Researcher: The target is a putative transcriptional regulator from Burkholderiaceae, possibly just one domain of it.

Target sequence: MEFDIRRASDIGVAVRAARKAQRLRQDDAAGSIGVSESFLGKVENGAEGVYWGKLFQVLEGLGIHLVVDVPNGAGELFTREKMGLYERAARAERRRKKQESGMDRDAIATRELI

Starting binder: SIKIRFDKEFIEKLIANFKSPEEARAGKRDMLDIFKEGGLSEESREEFREELKEEVKKRSGNQRKILEAMLEVLDE

This is the structural model for those sequences.
């Protein structure tokens, strides 16, 4: 079953419906999801300025999916752009780990020589 | 377009939360009441009904009764 999303309040309706379908109180659902009751309330009321990462936590915790329907032919471009994004993120993570490993190795090597 | 989808994973959440068919009926009715004002399509309703029927076939005991109760609400 799919519900069209045009604005934040449409997400809010879907989230509230999903919670009430599960007969969860707002505080119980928020606790289970790992967000504050205040944040869940903001989402359900259609607040436009919410943290996107926590929004996805709410959706996942209620067992609902955000689906983007792209035009025919745009799917290949979407896949290409997604792979490019993952490559950039992976490259940044390898750079971060290399920096951490370098510091750890230097500290260990210095201690052992002493 | 952008959509929110209620599929098999959502059905799993419903089963995990309910202890009785009565709770499942109430929860499903509340959900449908909210969606009636939001313009739930007949196609989306029928798709979810078929998905529920498939899940009923896979289950027995209390879980099956819970799913059957939800299916009854969709037929109202």
């Amino acid at each position: 079953m799919e519900f069209d999303i045009r604005r934040a309040s449409d997400i809010g309706v879907a989230v509230r419906a999903a919670r009430k379908a599960q007969r969860l109180r707002q505080d119980d659902a928020a606790g289970s999801i790992g967000v504050s009751e205040s944040f869940l309330g903001k989402v359900e009321n259609g607040a436009e300025g919410v943290y996107w990462g926590k929004l996805f936590q709410v959706l996942e915790g209620l067992g609902i999916h955000l689906v983007v329907d792209v035009p025919n032919g745009a799917g290949e471009l979407f896949t290409r752009e997604k792979m490019g994004l993952y490559e950039r993120a992976a490259r940044a993570e390898r750079r971060r780990k290399k920096q951490e490993s370098g510091m750890d190795r230097d500290a260990i090597a210095t201690r052992e020589l002493i | 377009s952008i959509k929110i989808r209620f599929d098999k994973e959502f059905i799993e959440k419903l089963i995990a939360n309910f202890k009785s068919p009565e709770e499942a009926r109430a929860g499903k009715r509340d959900m449908l009441d909210i969606f009636k004002e939001g313009g739930l399509s007949e196609e989306s309703r029928e798709e979810f009904r078929e998905e529920l029927k498939e899940e009923v076939k896979k289950r027995s005991g209390n879980q099956r009764k819970i799913l059957e109760a939800m299916l009854e609400v969709l037929d109202e």

Modeller: All structures and binding outcomes here are computed by a model, not measured.

Researcher: The first candidate is L14→F, in the binder's first helix, where leucine rests against the target's A21 and Q22.

Modeller: It comes out behind the starting design in the prediction, with no reliable placement on the target. The ring may be too bulky here. The starting design remains our template, the best so far.

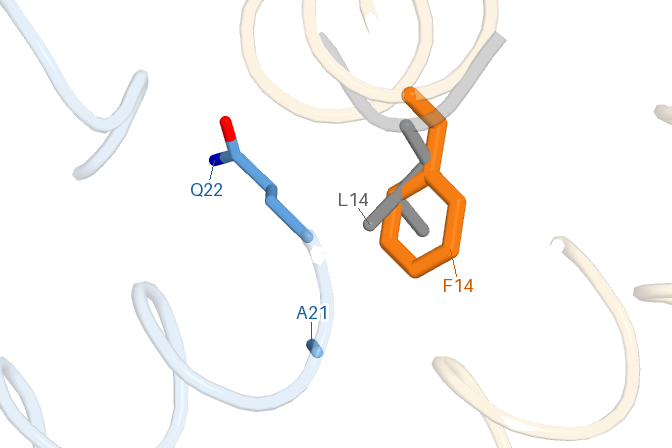
L14→F near target A21 and Q22, with the old side chain gray, the new one orange and target residues blue. Throughout, dashed lines are the polar contacts of just the one model drawn; the text goes by what most predictions agree on, which may be fewer bonds.

Researcher: And F10→M? That ring lies against the target's A18, G63 and I64, and its backbone hydrogen-bonds to G63.

Modeller: It is expected to hurt, and the binding geometry becomes uncertain. Flexible methionine probably covers those small and hydrophobic residues less well than a flat ring.

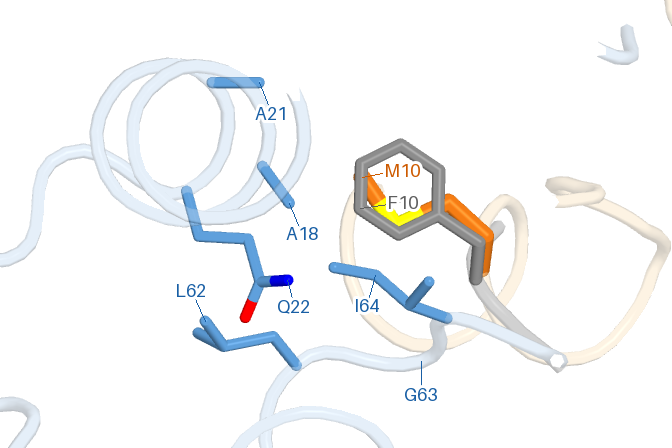
F10→M with target A18, G63 and I64.

Researcher: What about N17→L/F48→L? N17 hydrogen-bonds to the target's Q22, while F48, in the binder's third helix, contacts target M1.

Modeller: That candidate scores far below the template and has no dependable docked structure. Leucine cannot make asparagine's side-chain hydrogen bond and is smaller than phenylalanine, but either swap could be responsible.

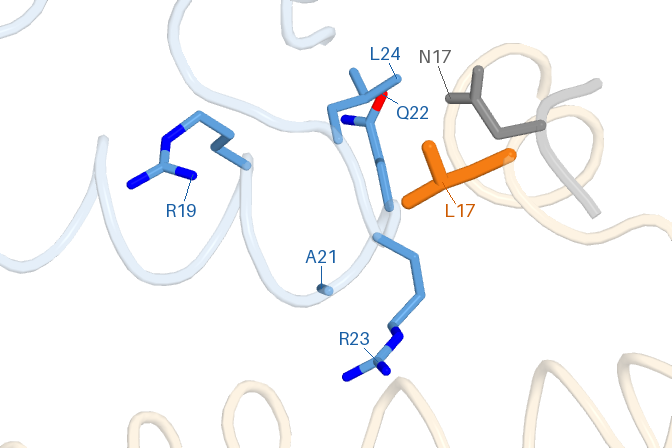
N17→L, laid onto the earlier design's pose, near target Q22 and L24.

Researcher: Suppose the ring over target A18, G63 and I64 gains a hydroxyl, with F10→Y.

Modeller: The swap is predicted to be deleterious, again leaving the placement unclear. Taken with methionine, this suggests the site prefers a ring with no polar tip.

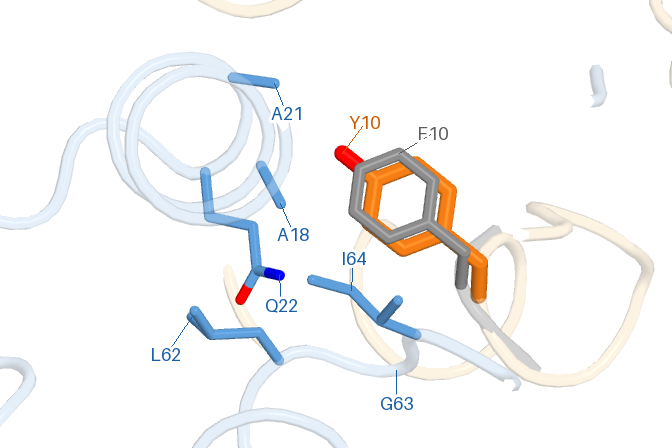
F10→Y with target A18, G63 and I64.

Researcher: In the binder's second helix, I34 touches the target's R16, A17 and K20. What does I34→E do?

Modeller: It comes out ahead in the prediction and becomes the template. Glutamate still contacts R16 and A17 and forms salt bridges with R16 and K20. Pairing with those positive charges likely outweighs some contacts lost elsewhere, at target H65 and Q22.

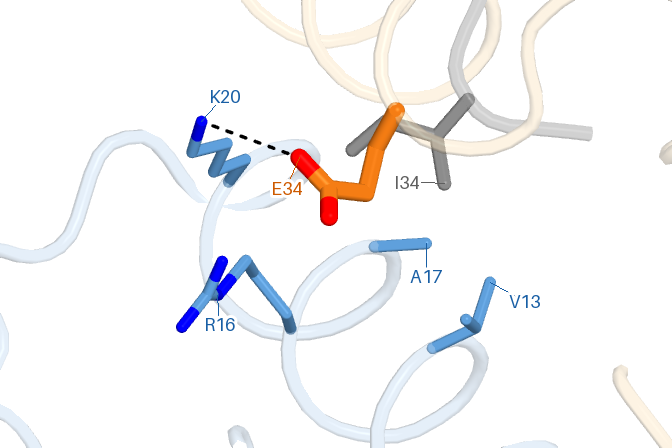
I34→E with target R16, A17 and K20.

Researcher: In the same helix, the binder's E23 only grazes the target's R23. How does E23→M fare?

Modeller: It is expected to be a weaker binder, so E23 stays. Methionine is just as marginal to the interface, and the contacts don't explain the drop.

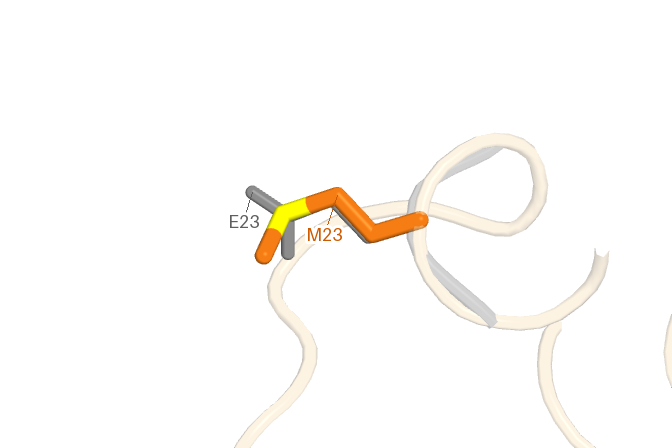
E23→M, with no target residue close enough to be drawn.

Researcher: F6→M changes the binder's strand. F6 makes a backbone hydrogen bond to target M1 and nestles among M1, A14, A18 and I64.

Modeller: It scores below the template, and the model cannot settle on a complex. The ring probably fills that hydrophobic site in a way methionine cannot.

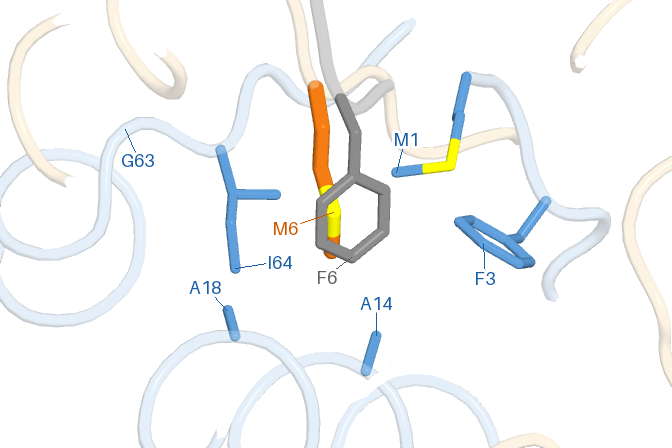
F6→M among target M1, A14, A18 and I64.

Researcher: Now take D30→E/F35→Y, in the second helix. D30 touches target K20 and forms a salt bridge with R23, while F35 meets target F3, V13, A14 and A17.

Modeller: The pair is expected to hurt and is dropped. E30 keeps the salt bridge but loses K20. Y35 keeps its neighbours and adds a hydrogen bond to the backbone of A14. Burying a hydroxyl may cost more than that bond returns, though the two swaps cannot be separated.

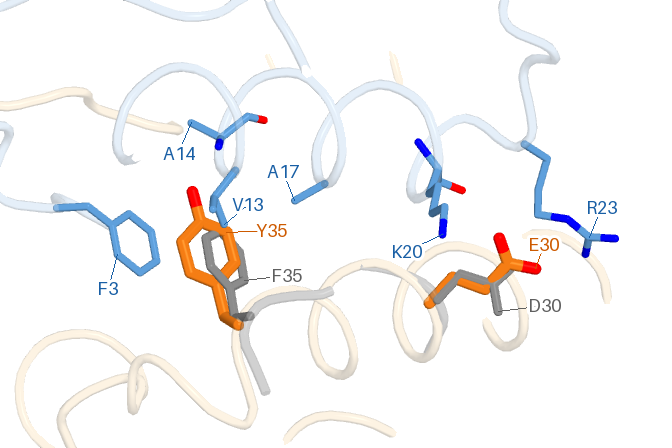
D30→E/F35→Y with target F3, V13, A14, A17, K20 and R23.

Researcher: What of F18→V, in the loop after the first helix? The phenylalanine leans on the target's Q22 and R23.

Modeller: It comes out far ahead in the prediction and is carried forward. Valine touches only Q22. Elsewhere the binder's K13 and L14 each lose a contact, but D7 and E9 regain contacts with target H65, and F10 its backbone bond to G63. A smaller residue may let the first helix seat better.

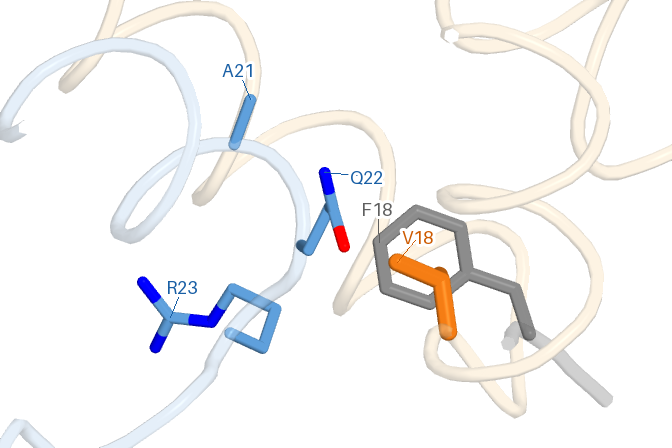
F18→V beside target Q22 and R23.

Researcher: In the third helix, S44 hydrogen-bonds to the backbone of target E2. What happens with S44→E?

Modeller: It is predicted to be neutral, so serine stays. Glutamate only brushes M1 and E2, while the binder's K3 gains a salt bridge to target D69. Either the lost bond matters little or the changes offset each other.

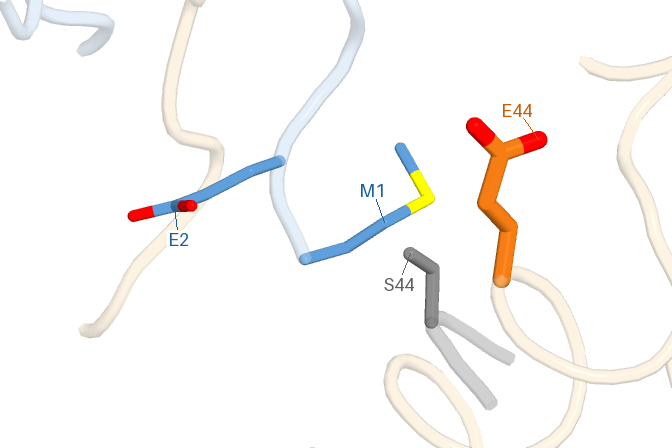
S44→E near target M1 and E2.

Researcher: M31, in the second helix, covers the target's A17 and A21. How about M31→F?

Modeller: This is expected to be a stronger binder, and it takes over as template. The ring keeps both alanines and also reaches target M1. Alanines leave room for a large partner, so fuller hydrophobic packing is a plausible reason, although contacts shift elsewhere too.

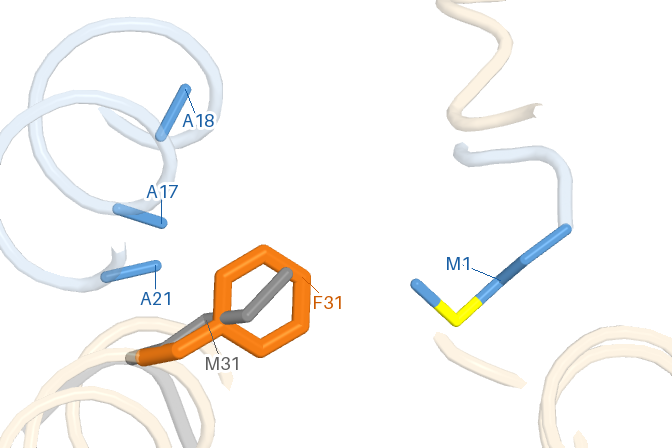
M31→F with target M1, A17 and A21.

Researcher: E34→I restores the original residue where glutamate pairs with target R16 and K20. What is the effect in this template?

Modeller: It comes out behind in the prediction. Isoleucine touches R16 and A17 but gives up both salt bridges, supporting the idea that charge is what helps here.

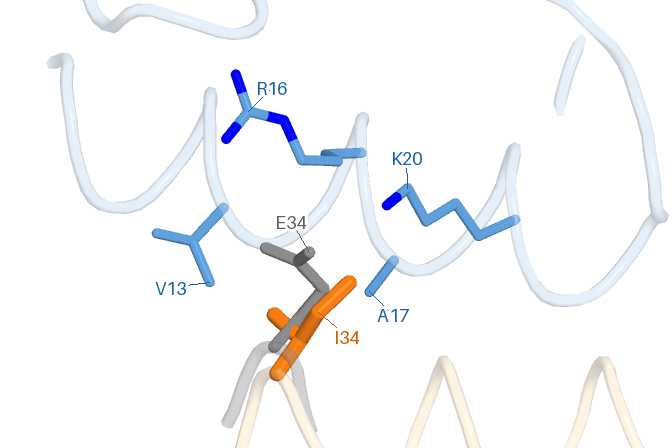
E34→I with target R16, A17 and K20.

Researcher: And E34→P, replacing that same partner of R16 and K20?

Modeller: It scores far below the template, with no trustworthy bound arrangement. Proline removes the charge and probably also distorts the helix carrying F31 and F35. Glutamate stays.

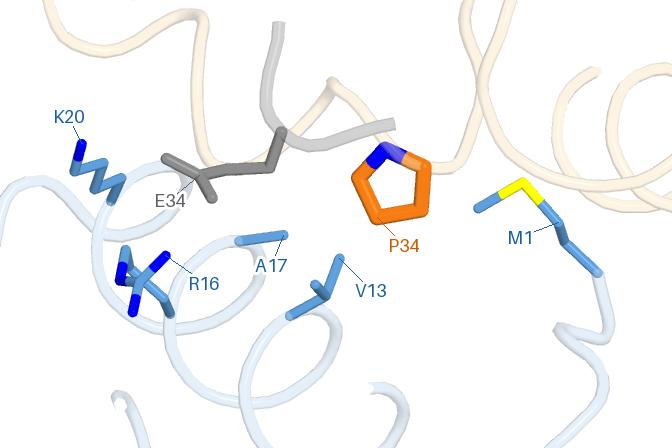
E34→P, laid onto the earlier design's pose, near target R16, A17 and K20.

Researcher: Consider I2→L/A26→E. The strand residue I2 contacts target I5 and L66, with a backbone bond to I5. A26, in the second helix, hardly reaches target R23.

Modeller: The candidate scores level with the template and is not kept. Leucine makes the same contacts, and E26 gains a salt bridge to R23. That arginine already pairs with the binder's D30, so another acid may add little, though neither swap is assessed alone.

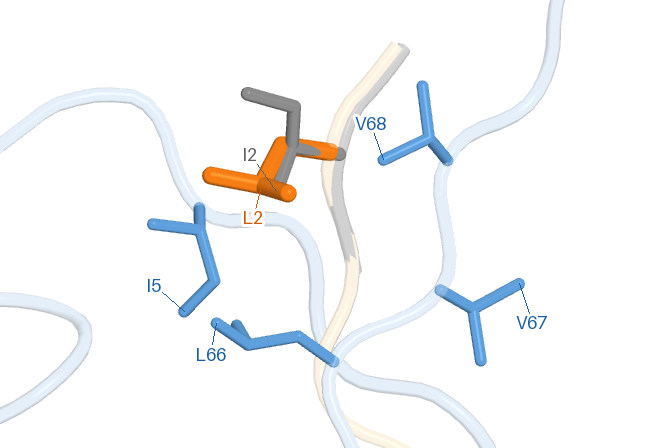
I2→L with target I5 and L66.

Researcher: What about E9→D/V56→A? E9, in the first helix, touches and hydrogen-bonds to target H65. V56, in the third, has no lasting contact with the target.

Modeller: Together they are predicted to be beneficial, and both enter the template. D9 keeps the same interactions, A56 stays off the interface, and the binder's K13 gains contact with target Q22. Such small changes neither explain the gain nor show which swap supplies it.

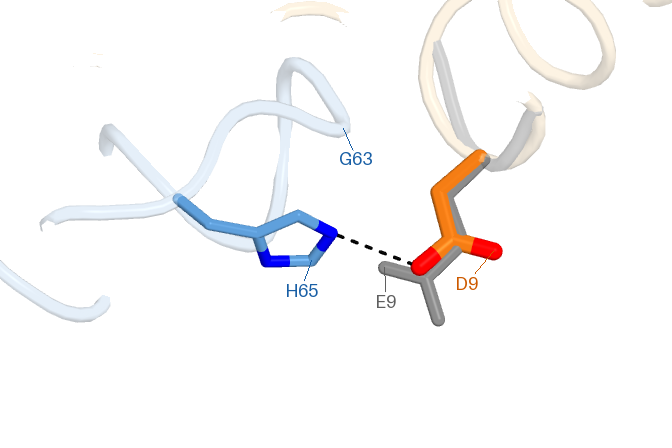
E9→D with target G63 and H65.

Researcher: V18→Y changes the loop valine that sits against target Q22. How does it do?

Modeller: It is expected to hurt badly, and the docking becomes unreliable. Both aromatics at this position score far below valine, which points to a limit on bulk.

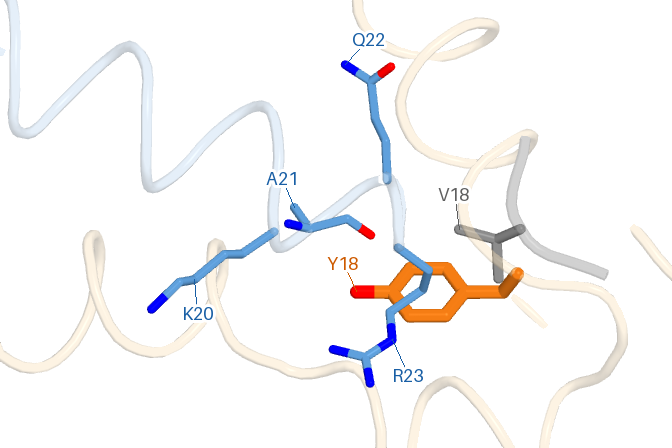
V18→Y, laid onto the earlier design's pose, near target Q22 and R23.

Researcher: S1 starts the binder's strand and bonds to target D69 backbone to backbone and through a further hydrogen bond. What does S1→K give?

Modeller: It is expected to be a weaker binder. The backbone bond survives, but the other is lost and no salt bridge replaces it. The binder's K3 also loses contact with target D4. Short serine probably suits this geometry better than long, mobile lysine.

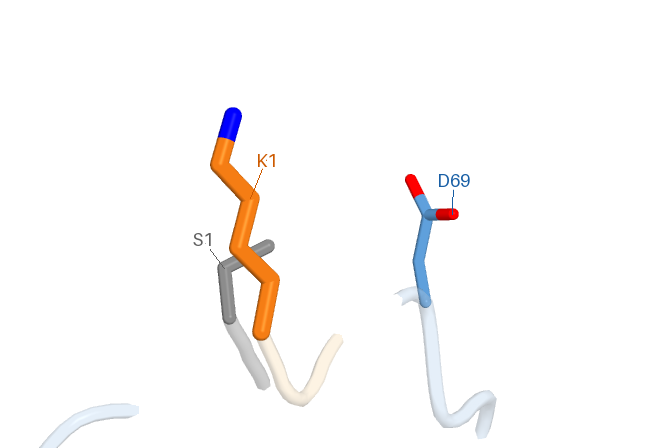
S1→K beside target D69.

Researcher: And F35→I, where the ring now contacts target F3, V13 and A17?

Modeller: It comes out far behind in the prediction. Isoleucine loses F3 and V13 and only skims A17. It seems too short to fill this hydrophobic site, so phenylalanine stays.

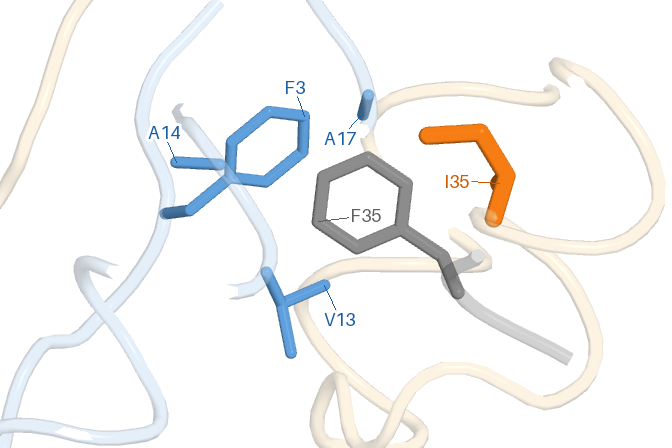
F35→I with target F3, V13 and A17.

Researcher: Which design is best overall?

Modeller: The one carrying E9→D/F18→V/M31→F/I34→E/V56→A. It scores far above the starting design, and its interface is predicted with confidence.

Final binder: SIKIRFDKDFIEKLIANVKSPEEARAGKRDFLDEFKEGGLSEESREEFREELKEEAKKRSGNQRKILEAMLEVLDE

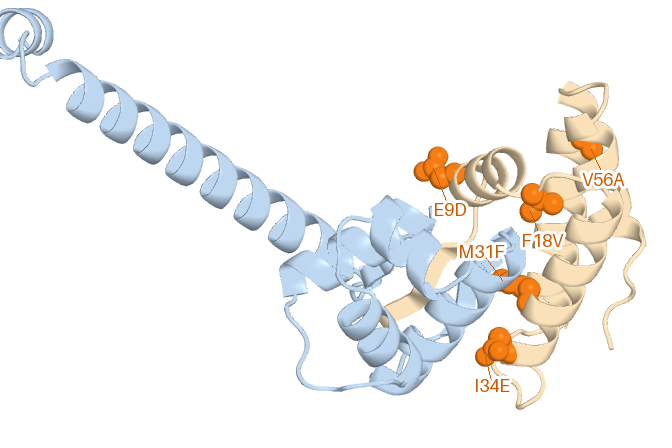
The final complex, with the target pale blue, the binder pale orange and side chains that differ from the start as orange spheres.

Researcher: So what does this target want from a binder?

Modeller: The predictions favor a strand at binder positions 1 to 6, hydrogen-bonded between the target's M1 to I5 and H65 to D69, with serine over lysine at its start. They favor phenylalanine at binder positions 6, 10, 31 and 35, covering the hydrophobic surface formed by target M1, F3, V13, I64 and the helix alanines.

Around that core, the preferred design has glutamate at 34 for target R16 and K20, and keeps D30 facing target R23, N17 facing Q22, and D7 and D9 facing H65. Position 18 does best with compact valine, and 14 with leucine.

The predictions argue against aromatics at 14 or 18, methionine at 6, 10 or 23, tyrosine at 10, isoleucine at 35, and isoleucine or especially proline at 34. An added salt bridge or hydrogen bond does not by itself guarantee stronger predicted binding.